# A nanobody against bacterial dephospho-CoA kinase

Target, dephospho-CoA kinase: MDKEINKVYPGKTNIIGITGGVGAGKSTVLGYIGEHYNCRIILSDDVANDIKKKGYPAYDKLVELLGEGILGADGEIDRGKMASAIFNNKNMLKNVNNILHPAVNTFIINIIEDEKARGELDFVFVEAALLIENGYDKIADELWYVYASENVRRQRLRSSRGYSDEKITDILGKQLDDATFRKHCQFVIDNSGSLQEAAAQIDQRLSEFETR

Starting nanobody: EVQLVESGGGLVQPGGSLRLSCAASGFTFDDYYMYWVRQAPGKGLEWVSEIDDINSKKKYPQSVRGRFTISRDNAKNTLYLQMNSLRPEDTAVYYCAKSDGDLDELIQQGGEVVRGQGTLVTVSS

Predicted starting complex, target first:
């Protein structure tokens, strides 16, 4: 594991999308990457939280859709009031997502363009559960699938969340299947075993970018 | 079939207390975040409280903080709301609701919310 992983990649920032099913261990993989590489890690859920703030186009669209009643005293969207508005109408959650998902994608693309223009980072990693569905295969240099066997994913969900087998089956049934991930991703990290085994796969793949 | 049945509402004077219950059936209660929401006459729904699936994190808006307490008994499939120091503005129909995750996860990733038929709380002199 002690490799030349600090080698400089001057003049090119590589964009890598990270996806995978629930329970596959994406956060462990990203934790390792963040500690060992000159990179920025973008979590799409964090972006979604940020772009709901005053001054972003998504803020204006959400207020138009849900009404000014979702605003707190400071003029920011109040999380509970927004949830209250969504509870009123079963279609309202879909309409909110139709605003947020494109806005998140646009914001992430702008971050990527800015980082590529600055040229200071070797990599930008973008993590999202719906990465393939949102077309990141056309933006990223590579998409990576963080894989873990179904038995391992079930055990991790059972031990970390205490979910029933029925709940776990429901969650896994709503995810993309293994074949679909493999079809769209250029690299697979097998995270069924130890962190050291996953780290070795990461280091080997990223070393291939040194020869470009 | 998911069922959520609220009870414990009624007429109470300002400063009084009530304890609401929500009997849950048709799903594995322990797997889900639970909520109380309320609707005052002529108003929209207002989120009142959130509790996680393992009874470890409880959240309240400023309007009820320090007066209301959410709790759950997973062995009895029952959600509770203890309401103290009631005010006329707390007059509403109170609904219990089940959700796949916390409010941020629901908003960002989608999911289902199912609510009951409600119980009326009237705070009046």
């Amino acid at each position: 594991m002690d490799k030349e992983i600090n080698k400089v990649y001057p003049g090119k920032t590589n964009i890598i999308g990270i996806t995978g099913g629930v329970g596959a261990g994406k956060s462990t993989v990203l934790g390792y990457i963040g500690e060992h590489y000159n990179c920025r890690i973008i979590l799409s859920d964090d972006v979604a939280n940020d772009i709901k703030k005053k001054g972003y186009p998504a803020y204006d669209k959400l207020v138009e859709l849900l009404g000014e009643g979702i605003l707190g005293a400071d003029g920011e969207i109040d999380r509970g009031k927004m949830a209250s508005a969504i509870f009123n109408n079963k279609n309202m959650l879909k309409n909110v997502n139709n605003i947020l998902h494109p806005a998140v994608n646009t914001f992430i693309i702008n971050i990527i363009e800015d980082e590529k223009a600055r040229g200071e980072l070797d990599f930008v990693f973008v993590e999202a559960a719906l990465l393939i569905e949102n077309g990141y295969d056309k933006i990223a240099d590579e998409l990576w699938y963080v894989y873990a066997s179904e038995n391992v994913r079930r055990q991790r969900l059972r031990s970390s969340r205490g979910y029933s087998d029925e709940k776990i089956t429901d969650i896994l049934g709503k995810q993309l299947d293994d074949a679909t991930f493999r079809k769209h991703c250029q690299f697979v990290i097998d995270n069924s075993g130890s962190l050291q085994e996953a780290a070795a796969q990461i280091d080997q793949r990223l070393s291939e970018f040194e020869t470009r | 079939e998911v069922q959520l049945v609220e009870s414990g509402g009624g007429l109470v004077q300002p400063g009084g207390s009530l304890r609401l219950s929500c009997a849950a059936s048709g799903f594995t209660f322990d797997d889900y975040y639970m909520y109380w929401v309320r609707q005052a006459p002529g108003k929209g729904l207002e989120w009142v409280s959130e509790i996680d699936d393992i009874n470890s994190k409880k959240k309240y808006p400023q309007s009820v903080r320090g007066r209301f307490t959410i709790s759950r008994d997973n062995a009895k499939n029952t959600l509770y709301l203890q309401m103290n120091s009631l005010r006329p503005e707390d007059t509403a129909v109170y609904y219990c609701a089940k959700s796949d995750g916390d409010l941020d996860e629901l908003i960002q990733q989608g999911g289902e919310v199912v609510r009951g038929q409600g119980t009326l709380v009237t705070v009046s002199s």

Residues are numbered sequentially along each chain, not by an antibody scheme. The site on the target is mostly helical. It offers hydrophobic side chains, including M82, I86, F87 and L93, along with charged D45 and R79 and polar N97 and H101. The binder meets it with all three CDR loops and part of its framework.

All structures and changes in binding described here are computed, not measured. Each candidate is built from, and compared with, the best design so far, called the parent sequence.

## CDR3 along the target's helices

The first candidate carries Q108R. The binder's Q108 rests against target D45 and A48 and hydrogen-bonds to N49. Set against the parent sequence, the variant is indistinguishable in predicted binding and is not kept. Arginine forms a salt bridge with D45 but gives up A48 and N49, so gain and loss may cancel.

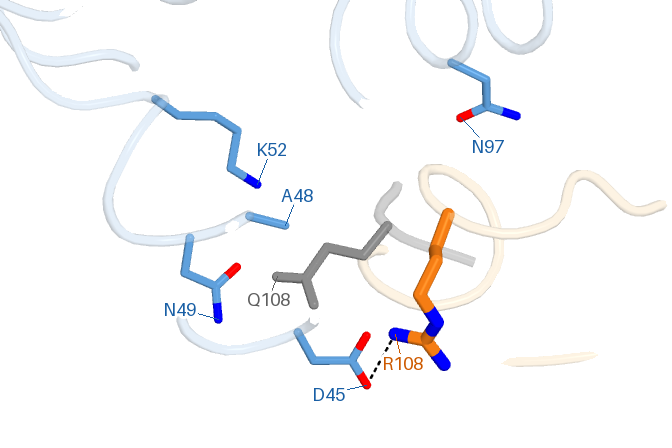
Q108R near target D45, A48 and N49, with the old side chain gray, the new one orange and target residues blue. The close-ups each come from a single predicted structure, whose polar contacts are dashed; the description keeps to bonds found in a majority of the models.

Next comes D104G+L106Y. Binder D104 forms a salt bridge with target R79, while L106 lies against target L93. The pair weakens predicted binding and is dropped. No reliable pose emerges, so we can only suspect the missing charge, a floppier loop or the bulk of tyrosine.

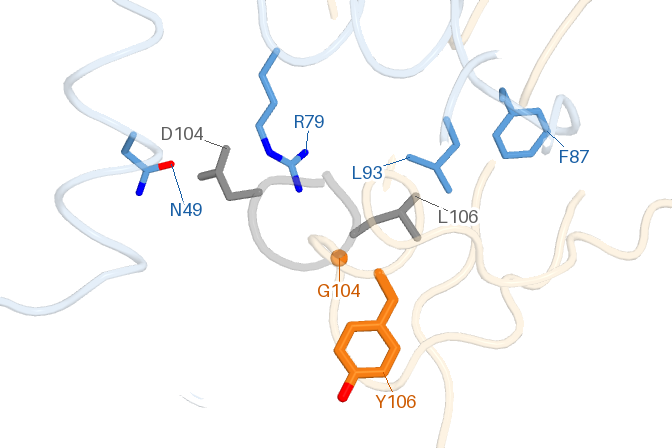
D104G+L106Y, with target N49, R79, F87 and L93.

L103G+V113T alters two hydrophobic residues: L103 touches target R79, A83 and F87, and V113 also meets F87. In the parent sequence, the combination is computed to be unfavorable to binding. The complex cannot be modelled with confidence. Loss of nonpolar surface is a plausible cause, though neither mutation is tested alone.

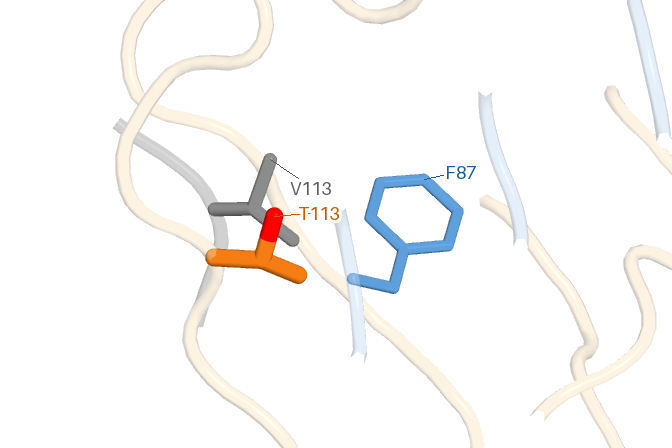
V113T beside target F87, with the variant overlaid on the parent's pose.

I107V+V113I shortens one side chain and lengthens another. Beforehand, I107 contacts target M82 and I86, and V113 contacts F87. With both mutations, the binder is predicted to hold the target more tightly, and this becomes the parent sequence. V107 keeps M82, leaves I86 and gains a backbone hydrogen bond to target N97, while I113 stays on F87. The loop may sit more comfortably, but the credit belongs to the pair.

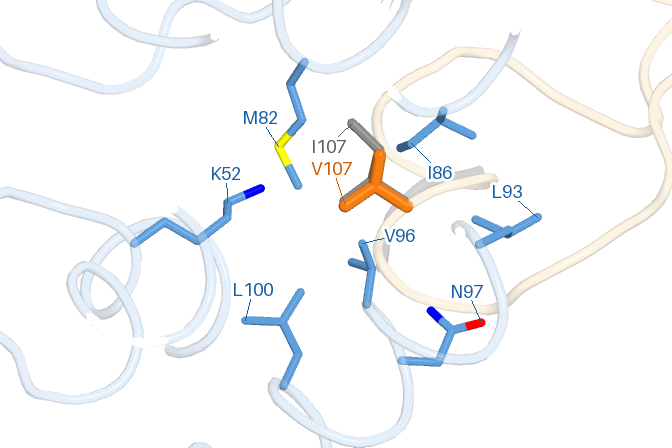
I107V among target M82, I86, N97 and their neighbors.

Q109Y replaces a glutamine that only grazes target D45 and N97. Predicted affinity is improved, and the mutation is carried forward. Y109 hydrogen-bonds to D45 and rests against target A129. A ring tipped with a hydroxyl can serve a nonpolar and a polar partner at once, which apparently outweighs the hydrogen bonds that binder Q108 loses to N49 and H101.

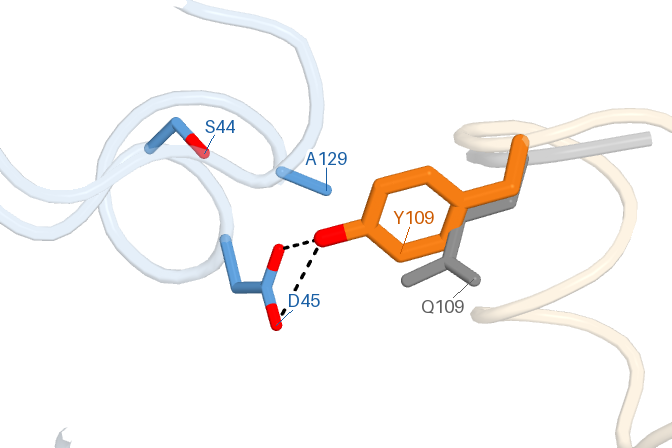
Q109Y with target S44, D45 and A129.

## The hydrophobic surface from F87 to L100

L106I changes the branching of a leucine that contacts target L93 and bonds through its backbone to N97. Compared with the parent sequence, its modelled binding is inferior, so leucine stays. Isoleucine scarcely reaches L93, the backbone bond disappears, and binder L103 comes away from target R79. In this setting, branching close to the backbone may disturb the loop's packing.

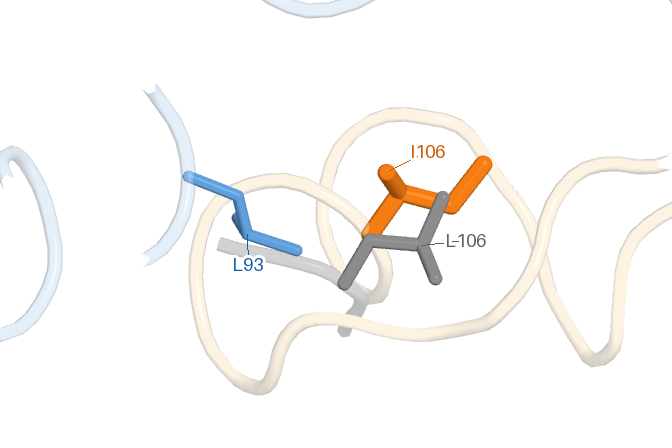
L106I beside target L93.

Y35F removes the hydroxyl from a CDR1 tyrosine that leans on target F87. The mutation weakens predicted binding and is set aside. Phenylalanine still touches F87, so the contacts do not explain the result.

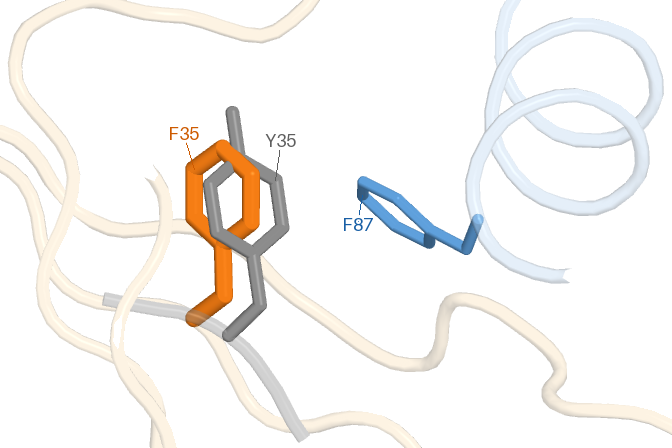
Y35F beside target F87.

Now consider V107Y+Q108K. In the parent sequence, V107 nestles among target M82, V96 and L100, and Q108 touches A48. The pair seems inconsequential for computed binding and is not adopted. Y107 contacts A48 and L100 and hydrogen-bonds to D45, and K108 forms a salt bridge with that same aspartate. Binder Y109 loses its own bond to D45, suggesting that the new residues merely displace an existing partner.

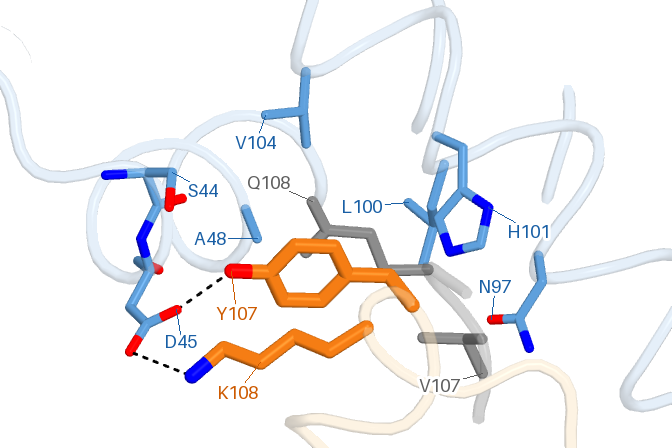
V107Y+Q108K near target D45, A48 and L100, with the parent overlaid on the variant's pose.

## Around R79 and the edges of the site

D102P puts proline in place of a CDR3 aspartate that only brushes target R79. With it, the binder is expected to bind less tightly. P102 has no lasting contact with the target, and neighboring L103 loses its contact with R79. Proline's restricted backbone may pull that neighbor out of position.

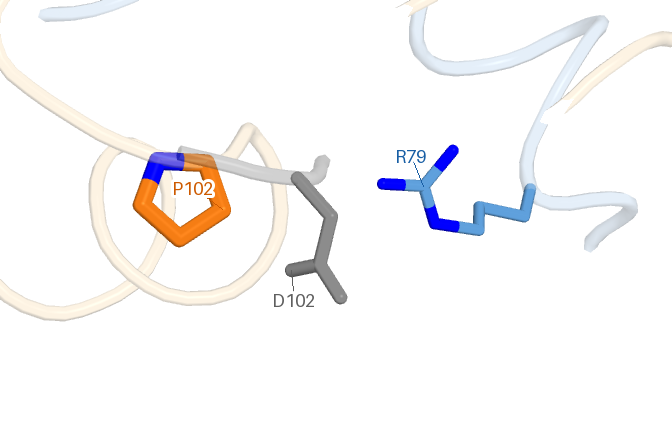
D102P near target R79.

A97W+G110H enlarges two small binder residues: A97 lies just within reach of target F87, and G110 of target N97. Predicted affinity is severely compromised. There is no trustworthy pose to inspect, but one or both positions may lack room for a ring. Light contact need not mean empty space.

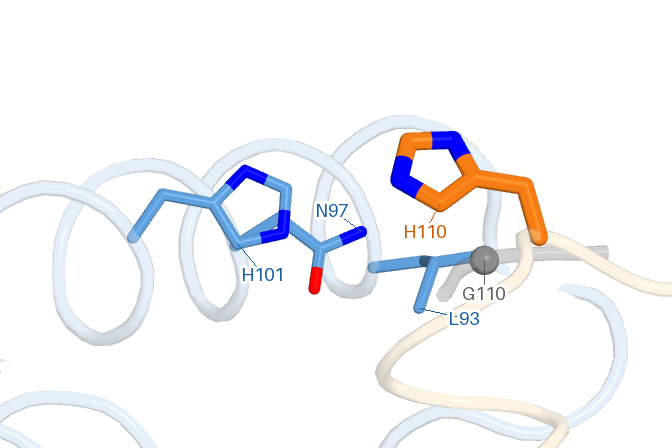
G110H with target L93, N97 and H101.

D31Y+L103D changes a CDR1 residue that skims target K167, together with the leucine lying on R79 and A83. Set against the parent sequence, its predicted binding is far inferior. The pose shifts: Y31 gains contacts with target K167 and D170, but D103 finds no steady partner, the salt bridge from binder D104 to R79 breaks, and L106 leaves target L93. Both candidates that remove L103 fare worse, which points to that leucine without isolating it.

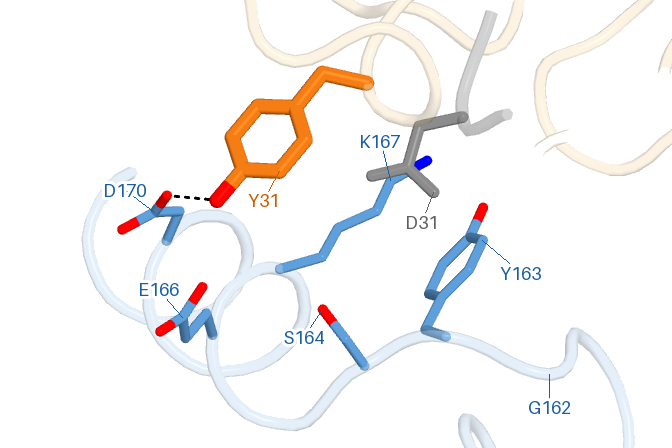
D31Y near target Y163, K167 and D170.

D104E adds one methylene to the acid paired with target R79. It improves predicted binding and joins the parent sequence. E104 keeps the salt bridge, and in CDR2, D53 gains a hydrogen bond to target Y163. The longer side chain may preserve the charge pair while letting the binder settle better elsewhere.

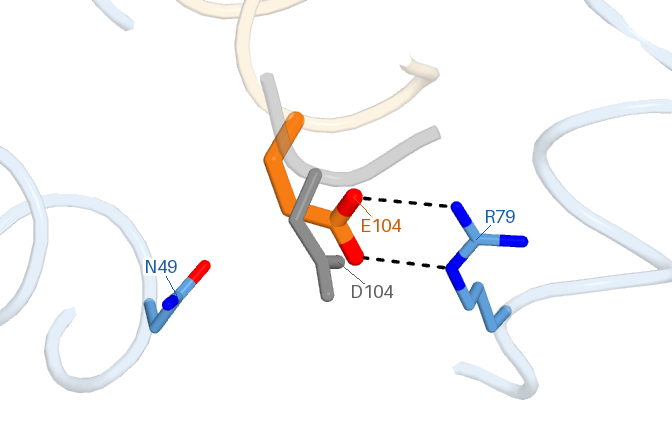
D104E with target N49 and R79.

L106I is now tried alongside E104, with the leucine again touching target L93 and bonding through its backbone to N97. Here it seems to make no difference to modelled binding, and L106 is retained. The backbone bond is lost as before, but isoleucine stays against L93, and binder Y109 gains a hydrogen bond to target S44. These differences may explain why one mutation has different outcomes in two backgrounds.

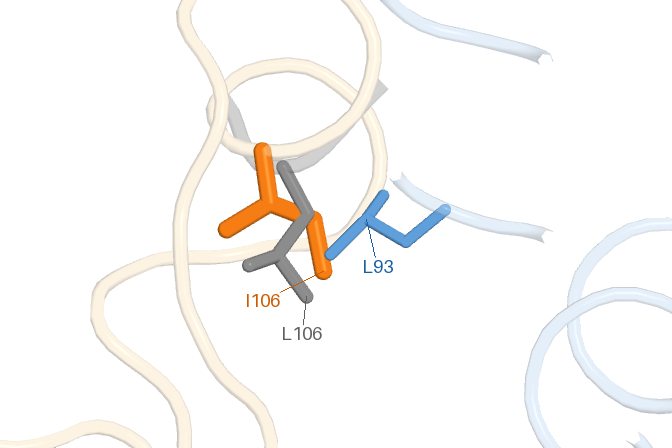
L106I and target L93, in the binder carrying E104.

S99A+D102S changes two peripheral CDR3 residues: S99 has no consistent target contact, and D102 only grazes R79. With the pair, the binder is predicted to bind more tightly, and both mutations are kept. A99 and S102 touch the target no more than their predecessors do, so direct contacts leave the gain unexplained. An effect on loop shape is possible.

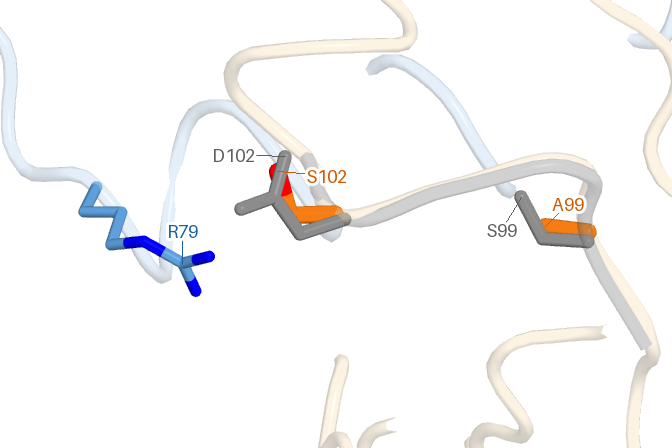
S99A+D102S near target R79.

## The partners of D45, R79 and F87

Y109W+I113W introduces two tryptophans. Y109 bonds to target D45 and touches A129, while I113 spans F87 and L93. Computed affinity falls sharply. W109 contacts target L130 in place of both former partners, and W113 keeps only F87. CDR1 contacts also rearrange. The large rings probably fit poorly, though their separate costs are unknown.

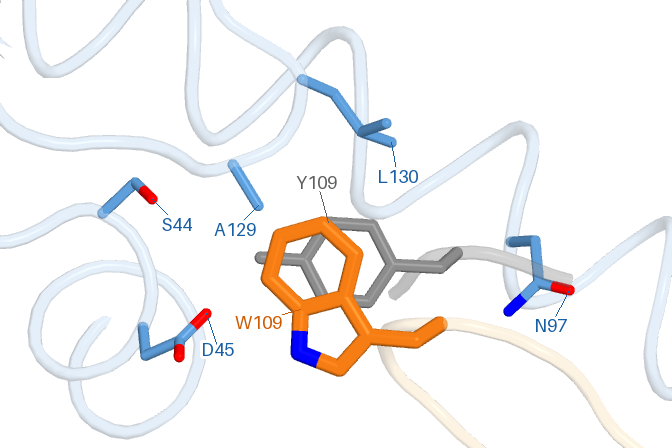
Y109W with target D45, A129 and L130.

Y109E changes only the tyrosine that links target D45 and A129. Beside the parent sequence, this candidate is far inferior in predicted binding. Both interactions vanish, and the new carboxylate sits close to that of D45. Charge repulsion likely compounds the loss of the ring.

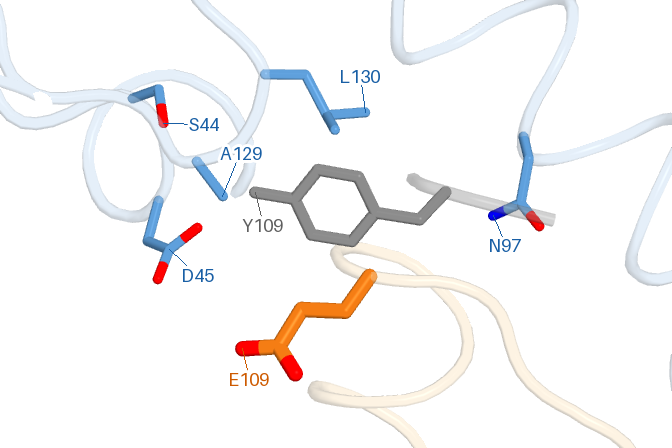
Y109E with target S44, D45 and A129.

E50Y+S102Q replaces the CDR2 glutamate that forms a salt bridge with target R79, plus a serine at the edge of that arginine's reach. The pair greatly weakens predicted binding, and no dependable pose results. Tyrosine cannot supply the negative charge, making E50Y the likelier cause, although S102Q may contribute.

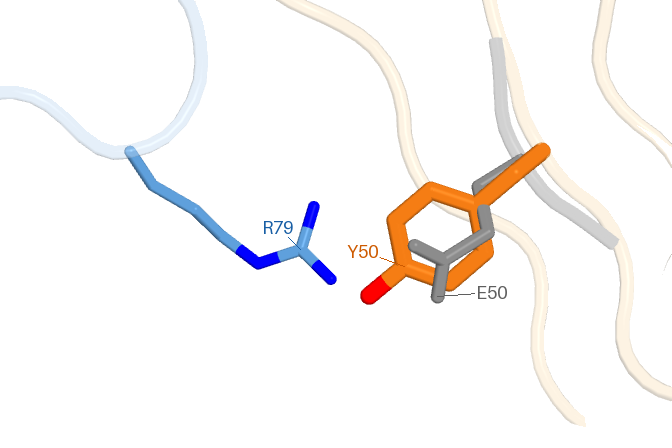
E50Y beside target R79, with the variant overlaid on the parent's pose.

Y35P+Y109N exchanges two binder tyrosines, one against target F87 and the other at D45 and A129. Placed in the parent sequence, the pair is computed to be strongly unfavorable to binding. Its placement on the target is uncertain. Proline could distort the strand at position 35, and asparagine is probably too short to do the work of Y109.

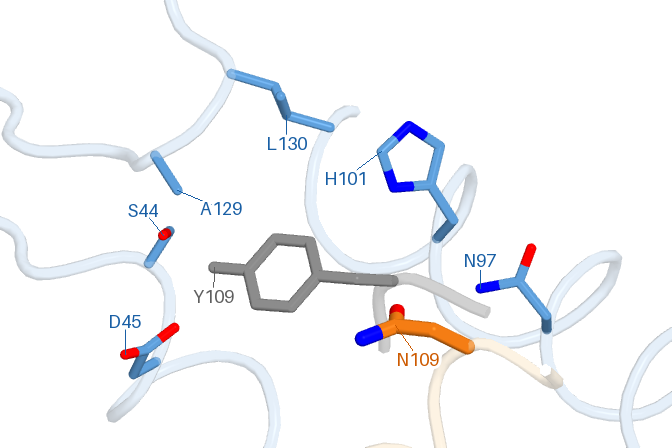
Y109N near target D45, N97 and A129, with the variant overlaid on the parent's pose.

## The interface as a whole

The best design combines S99A+D102S+D104E+I107V+Q109Y+V113I, all in CDR3, and its predicted binding is far better than that of the starting nanobody.

Its sequence: EVQLVESGGGLVQPGGSLRLSCAASGFTFDDYYMYWVRQAPGKGLEWVSEIDDINSKKKYPQSVRGRFTISRDNAKNTLYLQMNSLRPEDTAVYYCAKADGSLEELVQYGGEIVRGQGTLVTVSS

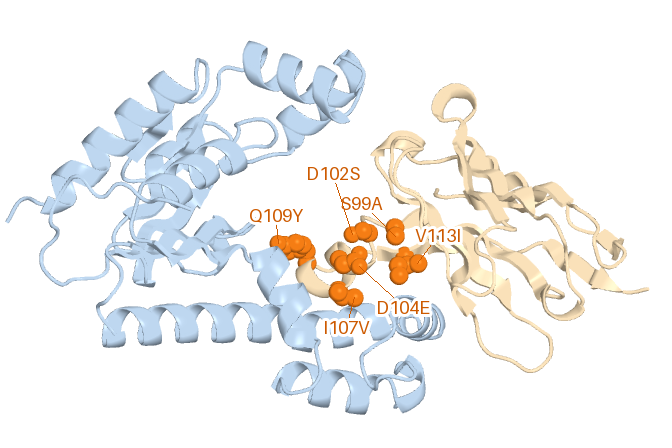
The whole complex, with the target pale blue, the binder pale orange and side chains that differ from the start as orange spheres.

The predictions favor nonpolar cover for the target's helical surface. Binder Y35, V37, L45 and I113 surround target F87, L103 lies on R79 and A83, L106 meets L93, and V107 fits among M82, V96 and L100. Medium-sized aliphatic side chains suit these CDR3 positions, and tyrosine is preferred to phenylalanine at 35.

They also favor well-matched partners for the target's charges. R79 pairs with acids at binder positions 50 and 104, with glutamate ahead of aspartate at 104. Target D45 is best served, among the residues tried at 109, by a tyrosine that also reaches A129. Candidates adding a positive charge at 108 bring no predicted gain.

The predictions argue against an acid at 109 or proline at 102. Less directly, since these mutations come in pairs, they also warn against removing L103 or either acid facing R79, putting proline at 35, and crowding binder positions 97, 110 and 113 with large rings.